# Fitting an antibody to an exposed strand of Brain chitinase and chia

An exposed β-strand poses a mixed chemical problem: its backbone offers polar groups, while its side chains may be greasy. This site on Brain chitinase and chia, from Eumetazoa, combined such a strand with a short helix and a turn of small residues.

Target sequence (possibly one domain of the protein): MKSFLRSVILLVTTVLMSNVSARNWREGDGGLVRWDFDCNFNRHDIQFMPSLPEQCGGVCIANRRCTHFTHSGGTCALKRNTGSSFREDSLSGHTCGFVLNRSGQPLP

Starting antibody Fv: VH: EVQLVESGGGLVQPGGSLRLSCAASGFTFSDYPMNWVRQAPGKGLEWVSYIHHSLSLTYYADSVKGRFTISRDNAKNSLYLQMNSLRAEDTAVYYCARIPFQYDLDDDETLHAYWGQGTLVTVSS VL: DIVMTQSPLSLPVTPGEPASISCRSSQSLLFSIGTTLLDWYLQKPGQSPQLLIYLASNRASGVPDRFSGSGSGTDFTLKISRVEAEDVGVYYCMQLYRLITFGQGTRLEIK

Backbone model:
Amino acid sequence: MKSFLRSVILLVTTVLMSNVSARNWREGDGGLVRWDFDCNFNRHDIQFMPSLPEQCGGVCIANRRCTHFTHSGGTCALKRNTGSSFREDSLSGHTCGFVLNRSGQPLP
Amino acid sequence: EVQLVESGGGLVQPGGSLRLSCAASGFTFSDYPMNWVRQAPGKGLEWVSYIHHSLSLTYYADSVKGRFTISRDNAKNSLYLQMNSLRAEDTAVYYCARIPFQYDLDDDETLHAYWGQGTLVTVSS
Amino acid sequence: DIVMTQSPLSLPVTPGEPASISCRSSQSLLFSIGTTLLDWYLQKPGQSPQLLIYLASNRASGVPDRFSGSGSGTDFTLKISRVEAEDVGVYYCMQLYRLITFGQGTRLEIK
């Protein structure tokens, strides 16, 4: 009985840990932003603006409605999701990030 | 009602300078990036320059880099284009524009493009 | 620079008939799944340009449903299901993936 319960708990813990894909977010914009390479937040766009990749976080901060962003080519896509968590996709040639202490944080 | 009114166009010789102005009203000017777009007589539209509303971000078409400078004064609701070293190919109607880069299903106002009537710049000897 | 190429450059149409305008970009305008950074503008005679279609397929406010946009990647189409006299003018596609570039324009005329 006790060995079976420990085996089930270990299996569930291992599955949860092996299925959790936590991106190693980088610090940006004086610590107000978390961002990474090769990532994309899909949908919830509120604005598309020209910027360099490293400027997109600051552009998001300057728009108080912006919670997260994706950058590709020469364009910063600002996004707003205040109601729920969101998850990024891996996408080469894109950078993405989010502003700390605004609604709509990504899942770890 | 949104209004964008350009001024400062005119006749100028090659190598000369001219400063265009755009007066904005009917919206919170300091919340919106602004653009200059030009149209040579009988030709198509050409984007010229962009300026962010609060950050020091400006961009220029290759054809005008180093010669034109976009600026704004948010306290005066005004957009400017300083044009130096003018050439015959700069002859065009110049539009001040708020091009929609923002959409929100709950805010249709951000989906409207607003352009002024334009001001004609003629560069001719 | 992203080059935008429209065809045809001149489009005479009989009223009540459909019209189709093509636009091609020198590189993909697909920003992400479901998001293509291409707009369509109409400049009526003696007027400033007005937005018709944004993000490839969405009609701007007040644009009649006879206008539709389609395409992704590098090939885009604006369709008018039944041309009316008020539709005359020059149609431009515009990319906003890297700065802004317009196509050459397509002049729609009633014949």

All structures and binding effects were computed rather than measured. Numbering ran sequentially along each chain, following no antibody scheme. Each mutant was made from and compared with the best design so far, and its swaps were kept only where stated.

## Around the target's turn and helix

The first mutant was light-chain Leu55→Ile + Tyr97→Leu. Leu55 had rested on target Phe48, while Tyr97 lay against target Ser72 and Gly73 and hydrogen-bonded to Ser72 and Thr75. Predicted recognition of the target was poorer than in the starting design. Ile55 had no steady contact, and Leu97 kept only the backbone bond to Thr75. Either loss could have been responsible.

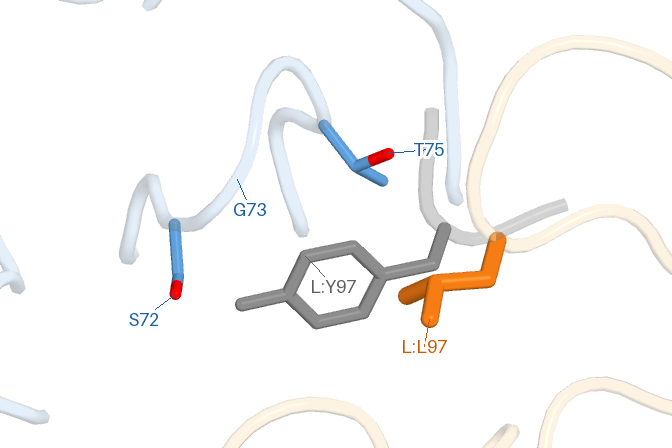
Light-chain Tyr97→Leu, with the old side chain gray, the new one orange, and target Ser72, Gly73 and Thr75 blue. Throughout, dashed lines are the polar contacts of just the one model drawn; the discussion ignores those that don't recur across predictions.

Heavy-chain Leu57→Ser replaced a CDR-H2 residue that leaned on Gln55 in the target's helix. The modelled outcome was a loss of binding. Serine hardly reached Gln55, suggesting that this position needed more nonpolar bulk.

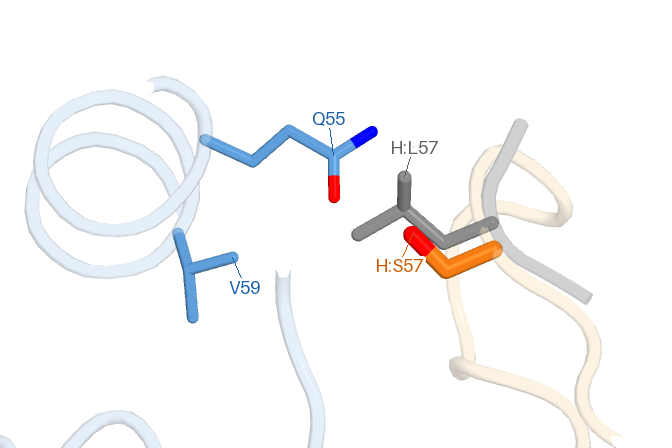
Heavy-chain Leu57→Ser beside target Gln55 and Val59.

## CDR-L1

Light-chain Ile33→Pro changed a residue that only grazed target Asn42. This mutant looked like a better binder in the model, and the swap was kept. The Pro33 backbone hydrogen-bonded to Asn42, and heavy-chain Asp106 gained a salt bridge to target Arg65. Proline restricts backbone rotation and may have held the loop in a suitable shape.

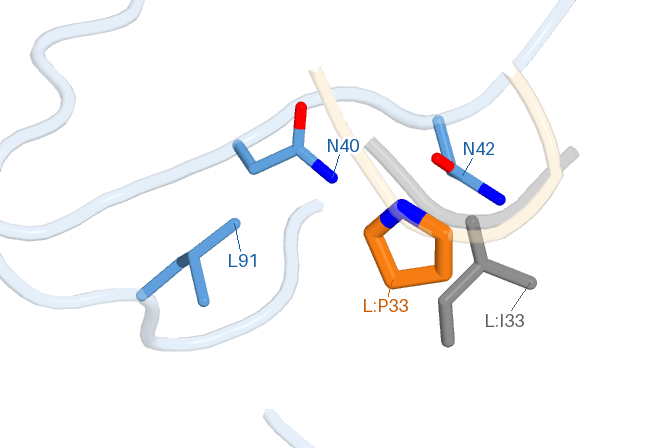
Light-chain Ile33→Pro near target Asn40, Asn42 and Leu91.

Light-chain Phe31→Ser removed a ring that lay across target Thr70, His71, Ser72, Thr75 and Ala77, from a residue whose backbone bonded to target His94. The prediction was a large loss of affinity. The mutant could not be placed on the target with confidence, so its contacts were unknown. Serine was probably too small and polar to cover this patch.

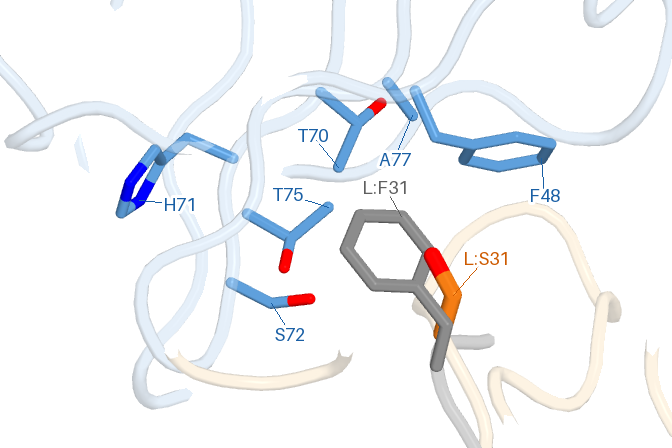
Light-chain Phe31→Ser with target Phe48, Thr70, His71, Ser72, Thr75 and Ala77.

## Along the exposed strand

Heavy-chain Tyr103→Pro + light-chain Leu55→Phe altered residues that both touched target Phe48; Tyr103 also paired backbone to backbone with target Ile46. With these swaps, predicted affinity fell steeply. Phe55 still met Phe48, but Pro103 merely brushed target Asp45, and the salt bridges from heavy-chain Asp104 and Asp106 to target Arg65 disappeared. Proline lacks an amide hydrogen and suits strand pairing poorly, making it the likelier cause, although neither swap was tested alone.

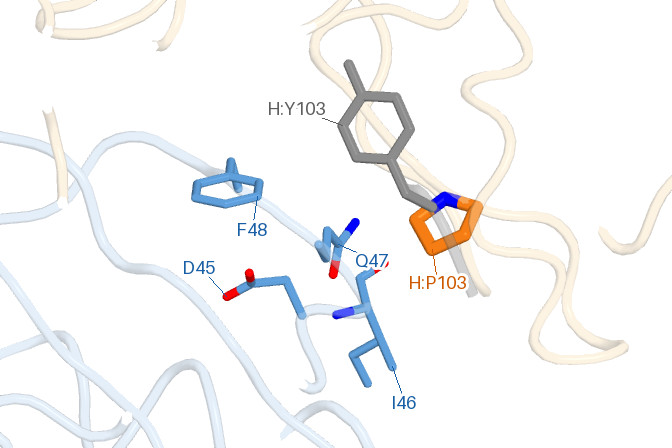
Heavy-chain Tyr103→Pro along target Asp45, Ile46, Gln47 and Phe48.

Heavy-chain Tyr50→Arg exchanged a ring resting on target Pro50 for a positively charged side chain. Computed recognition was poorer than in the best design so far. Arg50 hydrogen-bonded to the backbone of target Phe48, but heavy-chain Leu55 left target Ala62 and heavy-chain Asp106 lost its salt bridge. The new bond probably did not repay the cost of putting a charge against a nonpolar surface.

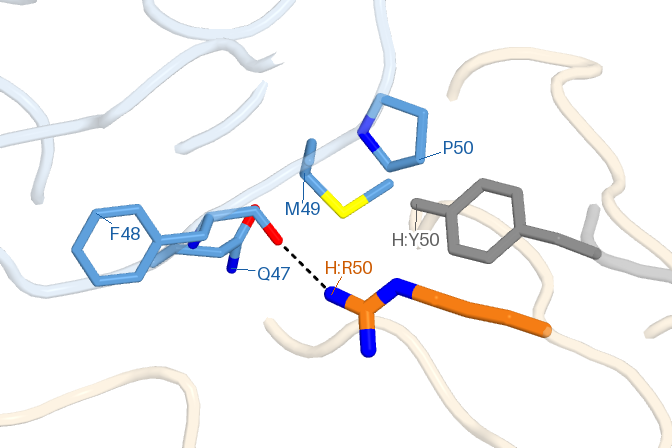
Heavy-chain Tyr50→Arg facing target Gln47, Phe48, Met49 and Pro50.

## CDR-H2 and CDR-L1 on the flanks

Heavy-chain Ser54→Leu enlarged a residue that scarcely met target Ala62. The predicted outcome was no real change in binding. Leucine made equally little contact, consistent with a position on the rim of the interface.

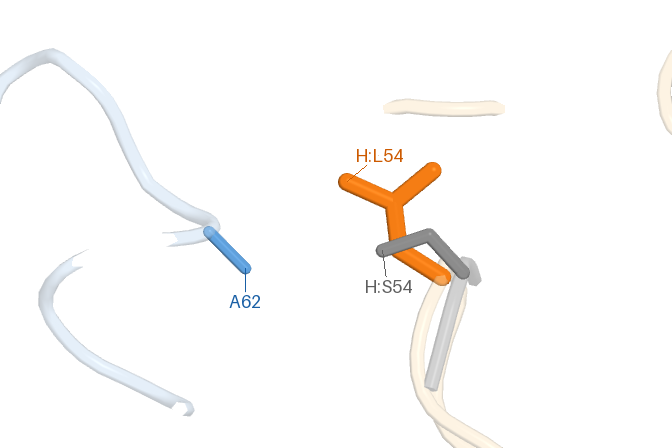
Heavy-chain Ser54→Leu near target Ala62.

Heavy-chain Tyr50→Val + light-chain Phe31→Gln removed the ring on target Pro50 and the ring on the patch around target Ser72. In the model, this looked like a worse binder. Val50 fell almost out of reach of Pro50, while Gln31 hydrogen-bonded to target Ser72 and His94 and packed only against Ala77. The added polar bonds apparently did not replace the lost packing, but each swap's share was unresolved.

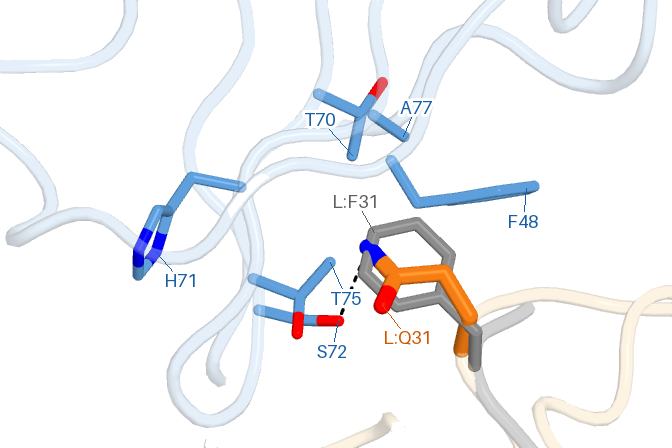
Light-chain Phe31→Gln among target Thr70, His71, Ser72, Thr75 and Ala77.

Heavy-chain Leu57→Ile moved the branch point of a side chain that by then only skimmed target Pro50, Gln55 and Val59. The prediction was a gain of affinity, and the swap was carried forward. Ile57 settled against Gln55, and light-chain Pro33 packed against target Asn42. Branching nearer the backbone may have positioned the same nonpolar bulk more firmly.

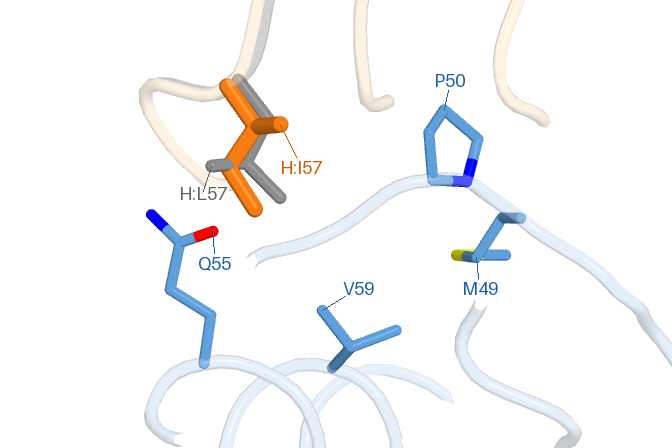
Heavy-chain Leu57→Ile with target Met49, Pro50, Gln55 and Val59.

Heavy-chain Tyr50→Arg was then made in this new background, where the tyrosine still lay on target Pro50. Expected affinity dropped sharply. Arg50 made only glancing contact with target Gln47, Phe48 and Met49. The packing just gained by heavy-chain Ile57 and light-chain Pro33 vanished, as did the bond from light-chain Leu96 to target Thr75. Despite some new contacts elsewhere, the charge seemed to unsettle both chains.

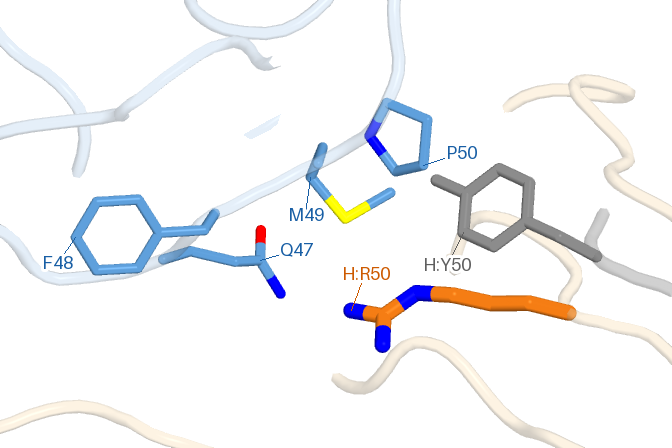
Heavy-chain Tyr50→Arg beside target Gln47, Phe48, Met49 and Pro50.

## Heavy-chain loops over strand and helix

Heavy-chain Tyr50→Ile + Gln102→Asn replaced the ring on target Pro50 and shortened an amide that lightly touched target Ile46 and Gln47. Predicted recognition was about equal to that of the best design so far. Ile50 packed against target Met49 and Pro50, and Asn102 lay against Gln47 and hydrogen-bonded to it. A sizeable aliphatic group might therefore substitute for the ring, though one swap could have masked the other's cost.

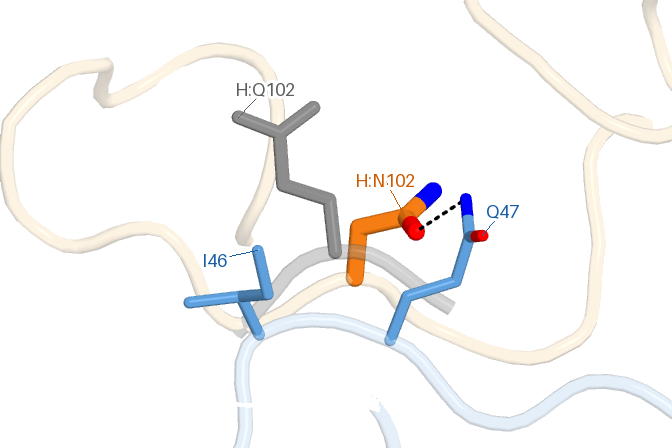
Heavy-chain Gln102→Asn next to target Ile46 and Gln47.

Heavy-chain Leu55→Trp enlarged a side chain that sat on target Val59. The computed outcome was a loss of binding. Tryptophan lay on target Gly58 instead, suggesting that the broad indole could not reproduce leucine's fit against the helix.

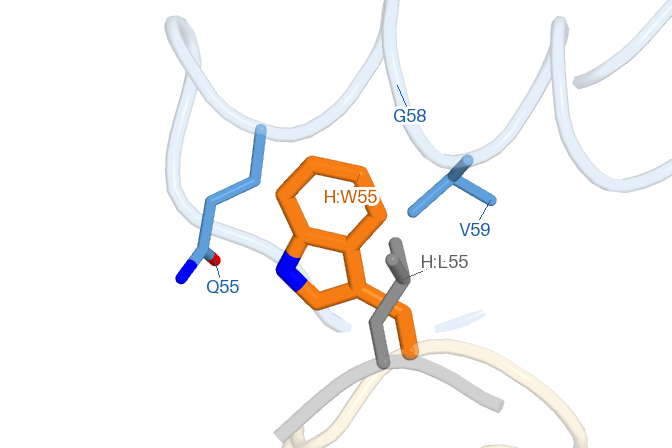
Heavy-chain Leu55→Trp by target Gln55, Gly58 and Val59.

Heavy-chain Pro100→Phe + Leu105→Glu changed CDR-H3 residues that had no lasting contact with the target. This mutant was modelled as a better binder, and both swaps were kept. Phe100 covered target Phe48, Met49 and Pro50, and its backbone bonded to target Gln47, while Glu105 remained unengaged. Burial of the greasy strand was a plausible explanation, but neither swap's contribution was isolated.

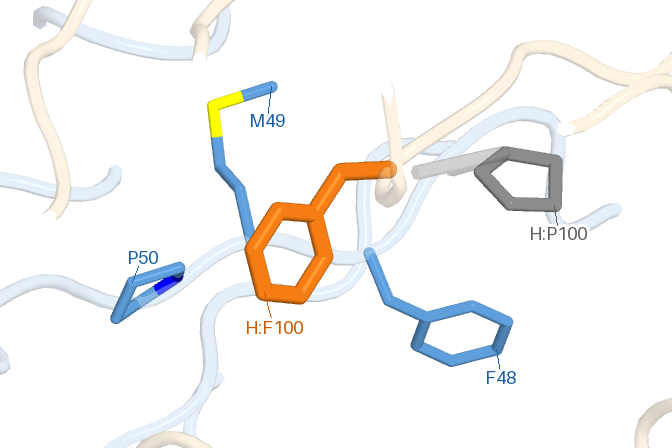
Heavy-chain Pro100→Phe with target Phe48, Met49 and Pro50, the old binder laid onto the new pose.

Heavy-chain Tyr50→Glu put a negative charge where the ring met target Pro50. A large loss of affinity was predicted. Glu50 still touched Pro50 and new contacts formed nearby, but the backbone bonds from heavy-chain Phe100 to target Gln47 and from heavy-chain Tyr103 to target Ile46 were lost. Together with the arginine mutants, this suggested that neither charge suited the position.

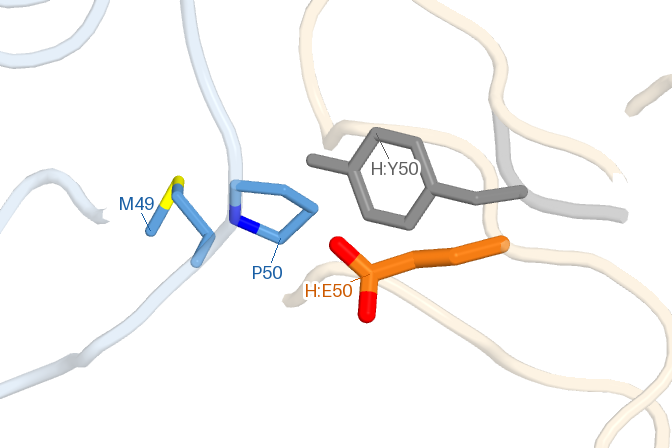
Heavy-chain Tyr50→Glu facing target Met49 and Pro50.

## Side chains and backbones at the turn and helix

Light-chain Phe31→Gln, this time alone, removed a ring that now touched target Phe48 as well as the patch around Ser72. With this swap, modelled affinity declined. Gln31 made backbone bonds to target Ser72 and His94 but none of the ring's packing, and light-chain Tyr97 traded its bond to Ser72 for one to target Gly73. Though partly polar, the patch seemed to prefer a flat nonpolar cover.

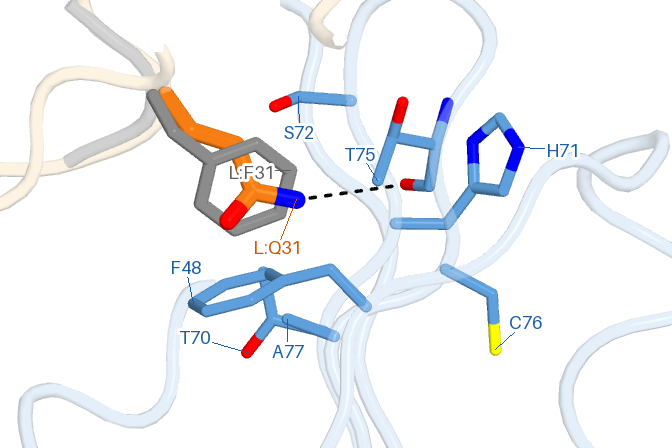
Light-chain Phe31→Gln with target Phe48, Thr70, His71, Ser72, Thr75 and Ala77.

Heavy-chain Ile57→Pro altered the residue seated on target Gln55. Predicted recognition was poorer than in the best design so far. Proline kept that contact, but heavy-chain Leu55 came away from target Gly58 and Val59. The constrained backbone may have reshaped the loop at its neighbour's expense.

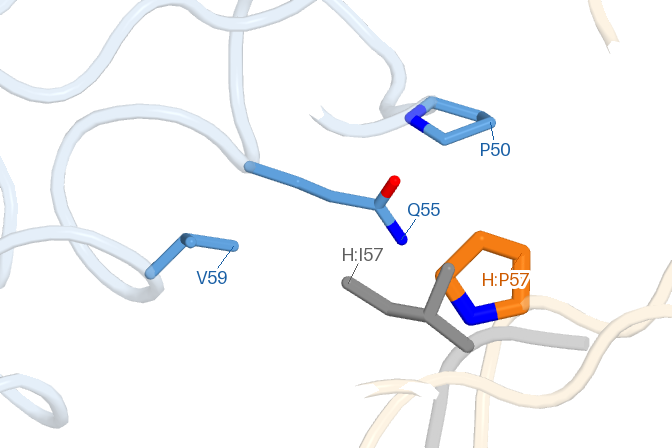
Heavy-chain Ile57→Pro near target Pro50, Gln55 and Val59.

Light-chain Leu96→Ala trimmed a residue whose backbone hydrogen-bonded to target Thr75. The expected outcome was no real change in binding, and leucine stayed. Alanine made the same bond, so the larger side chain probably contributed little.

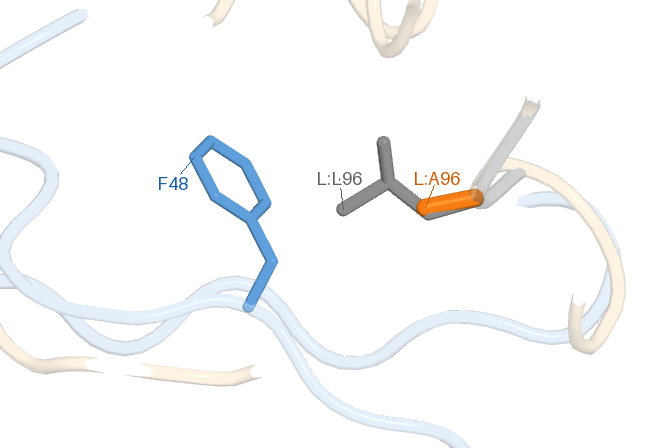
Light-chain Leu96→Ala near target Phe48.

## The assembled interface

The best design overall carried light-chain Ile33→Pro and heavy-chain Leu57→Ile + Pro100→Phe + Leu105→Glu. It was predicted to bind far better than the start, with a confidently modelled interface.

Final sequence: VH: EVQLVESGGGLVQPGGSLRLSCAASGFTFSDYPMNWVRQAPGKGLEWVSYIHHSLSITYYADSVKGRFTISRDNAKNSLYLQMNSLRAEDTAVYYCARIFFQYDEDDDETLHAYWGQGTLVTVSS VL: DIVMTQSPLSLPVTPGEPASISCRSSQSLLFSPGTTLLDWYLQKPGQSPQLLIYLASNRASGVPDRFSGSGSGTDFTLKISRVEAEDVGVYYCMQLYRLITFGQGTRLEIK

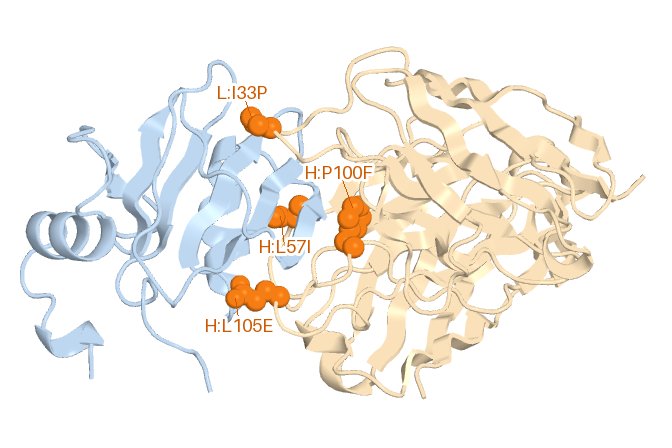
The final complex, with the target pale blue, the binder pale orange and side chains that differ from the start as orange spheres.

The predictions favored nonpolar cover over target Phe48, Met49 and Pro50, with backbone hydrogen bonds alongside. Heavy-chain Phe100, introduced together with Glu105, supplied both, as did heavy-chain Tyr103. Heavy-chain position 50 suited a large uncharged residue, tyrosine or possibly isoleucine. At the helix, the model preferred medium-sized branched side chains, heavy-chain Leu55 and Ile57. On the light chain, it favored an aromatic ring at 31 and proline at 33, with Leu55 and Tyr97 retained. Heavy-chain position 54 and light-chain position 96 tolerated the swaps tried.

The predictions argued against either charge at heavy-chain 50, tryptophan at heavy-chain 55, serine or proline at heavy-chain 57, polar replacements for light-chain Phe31, and probably proline at heavy-chain 103. New hydrogen bonds did not appear to compensate when nonpolar packing was given up.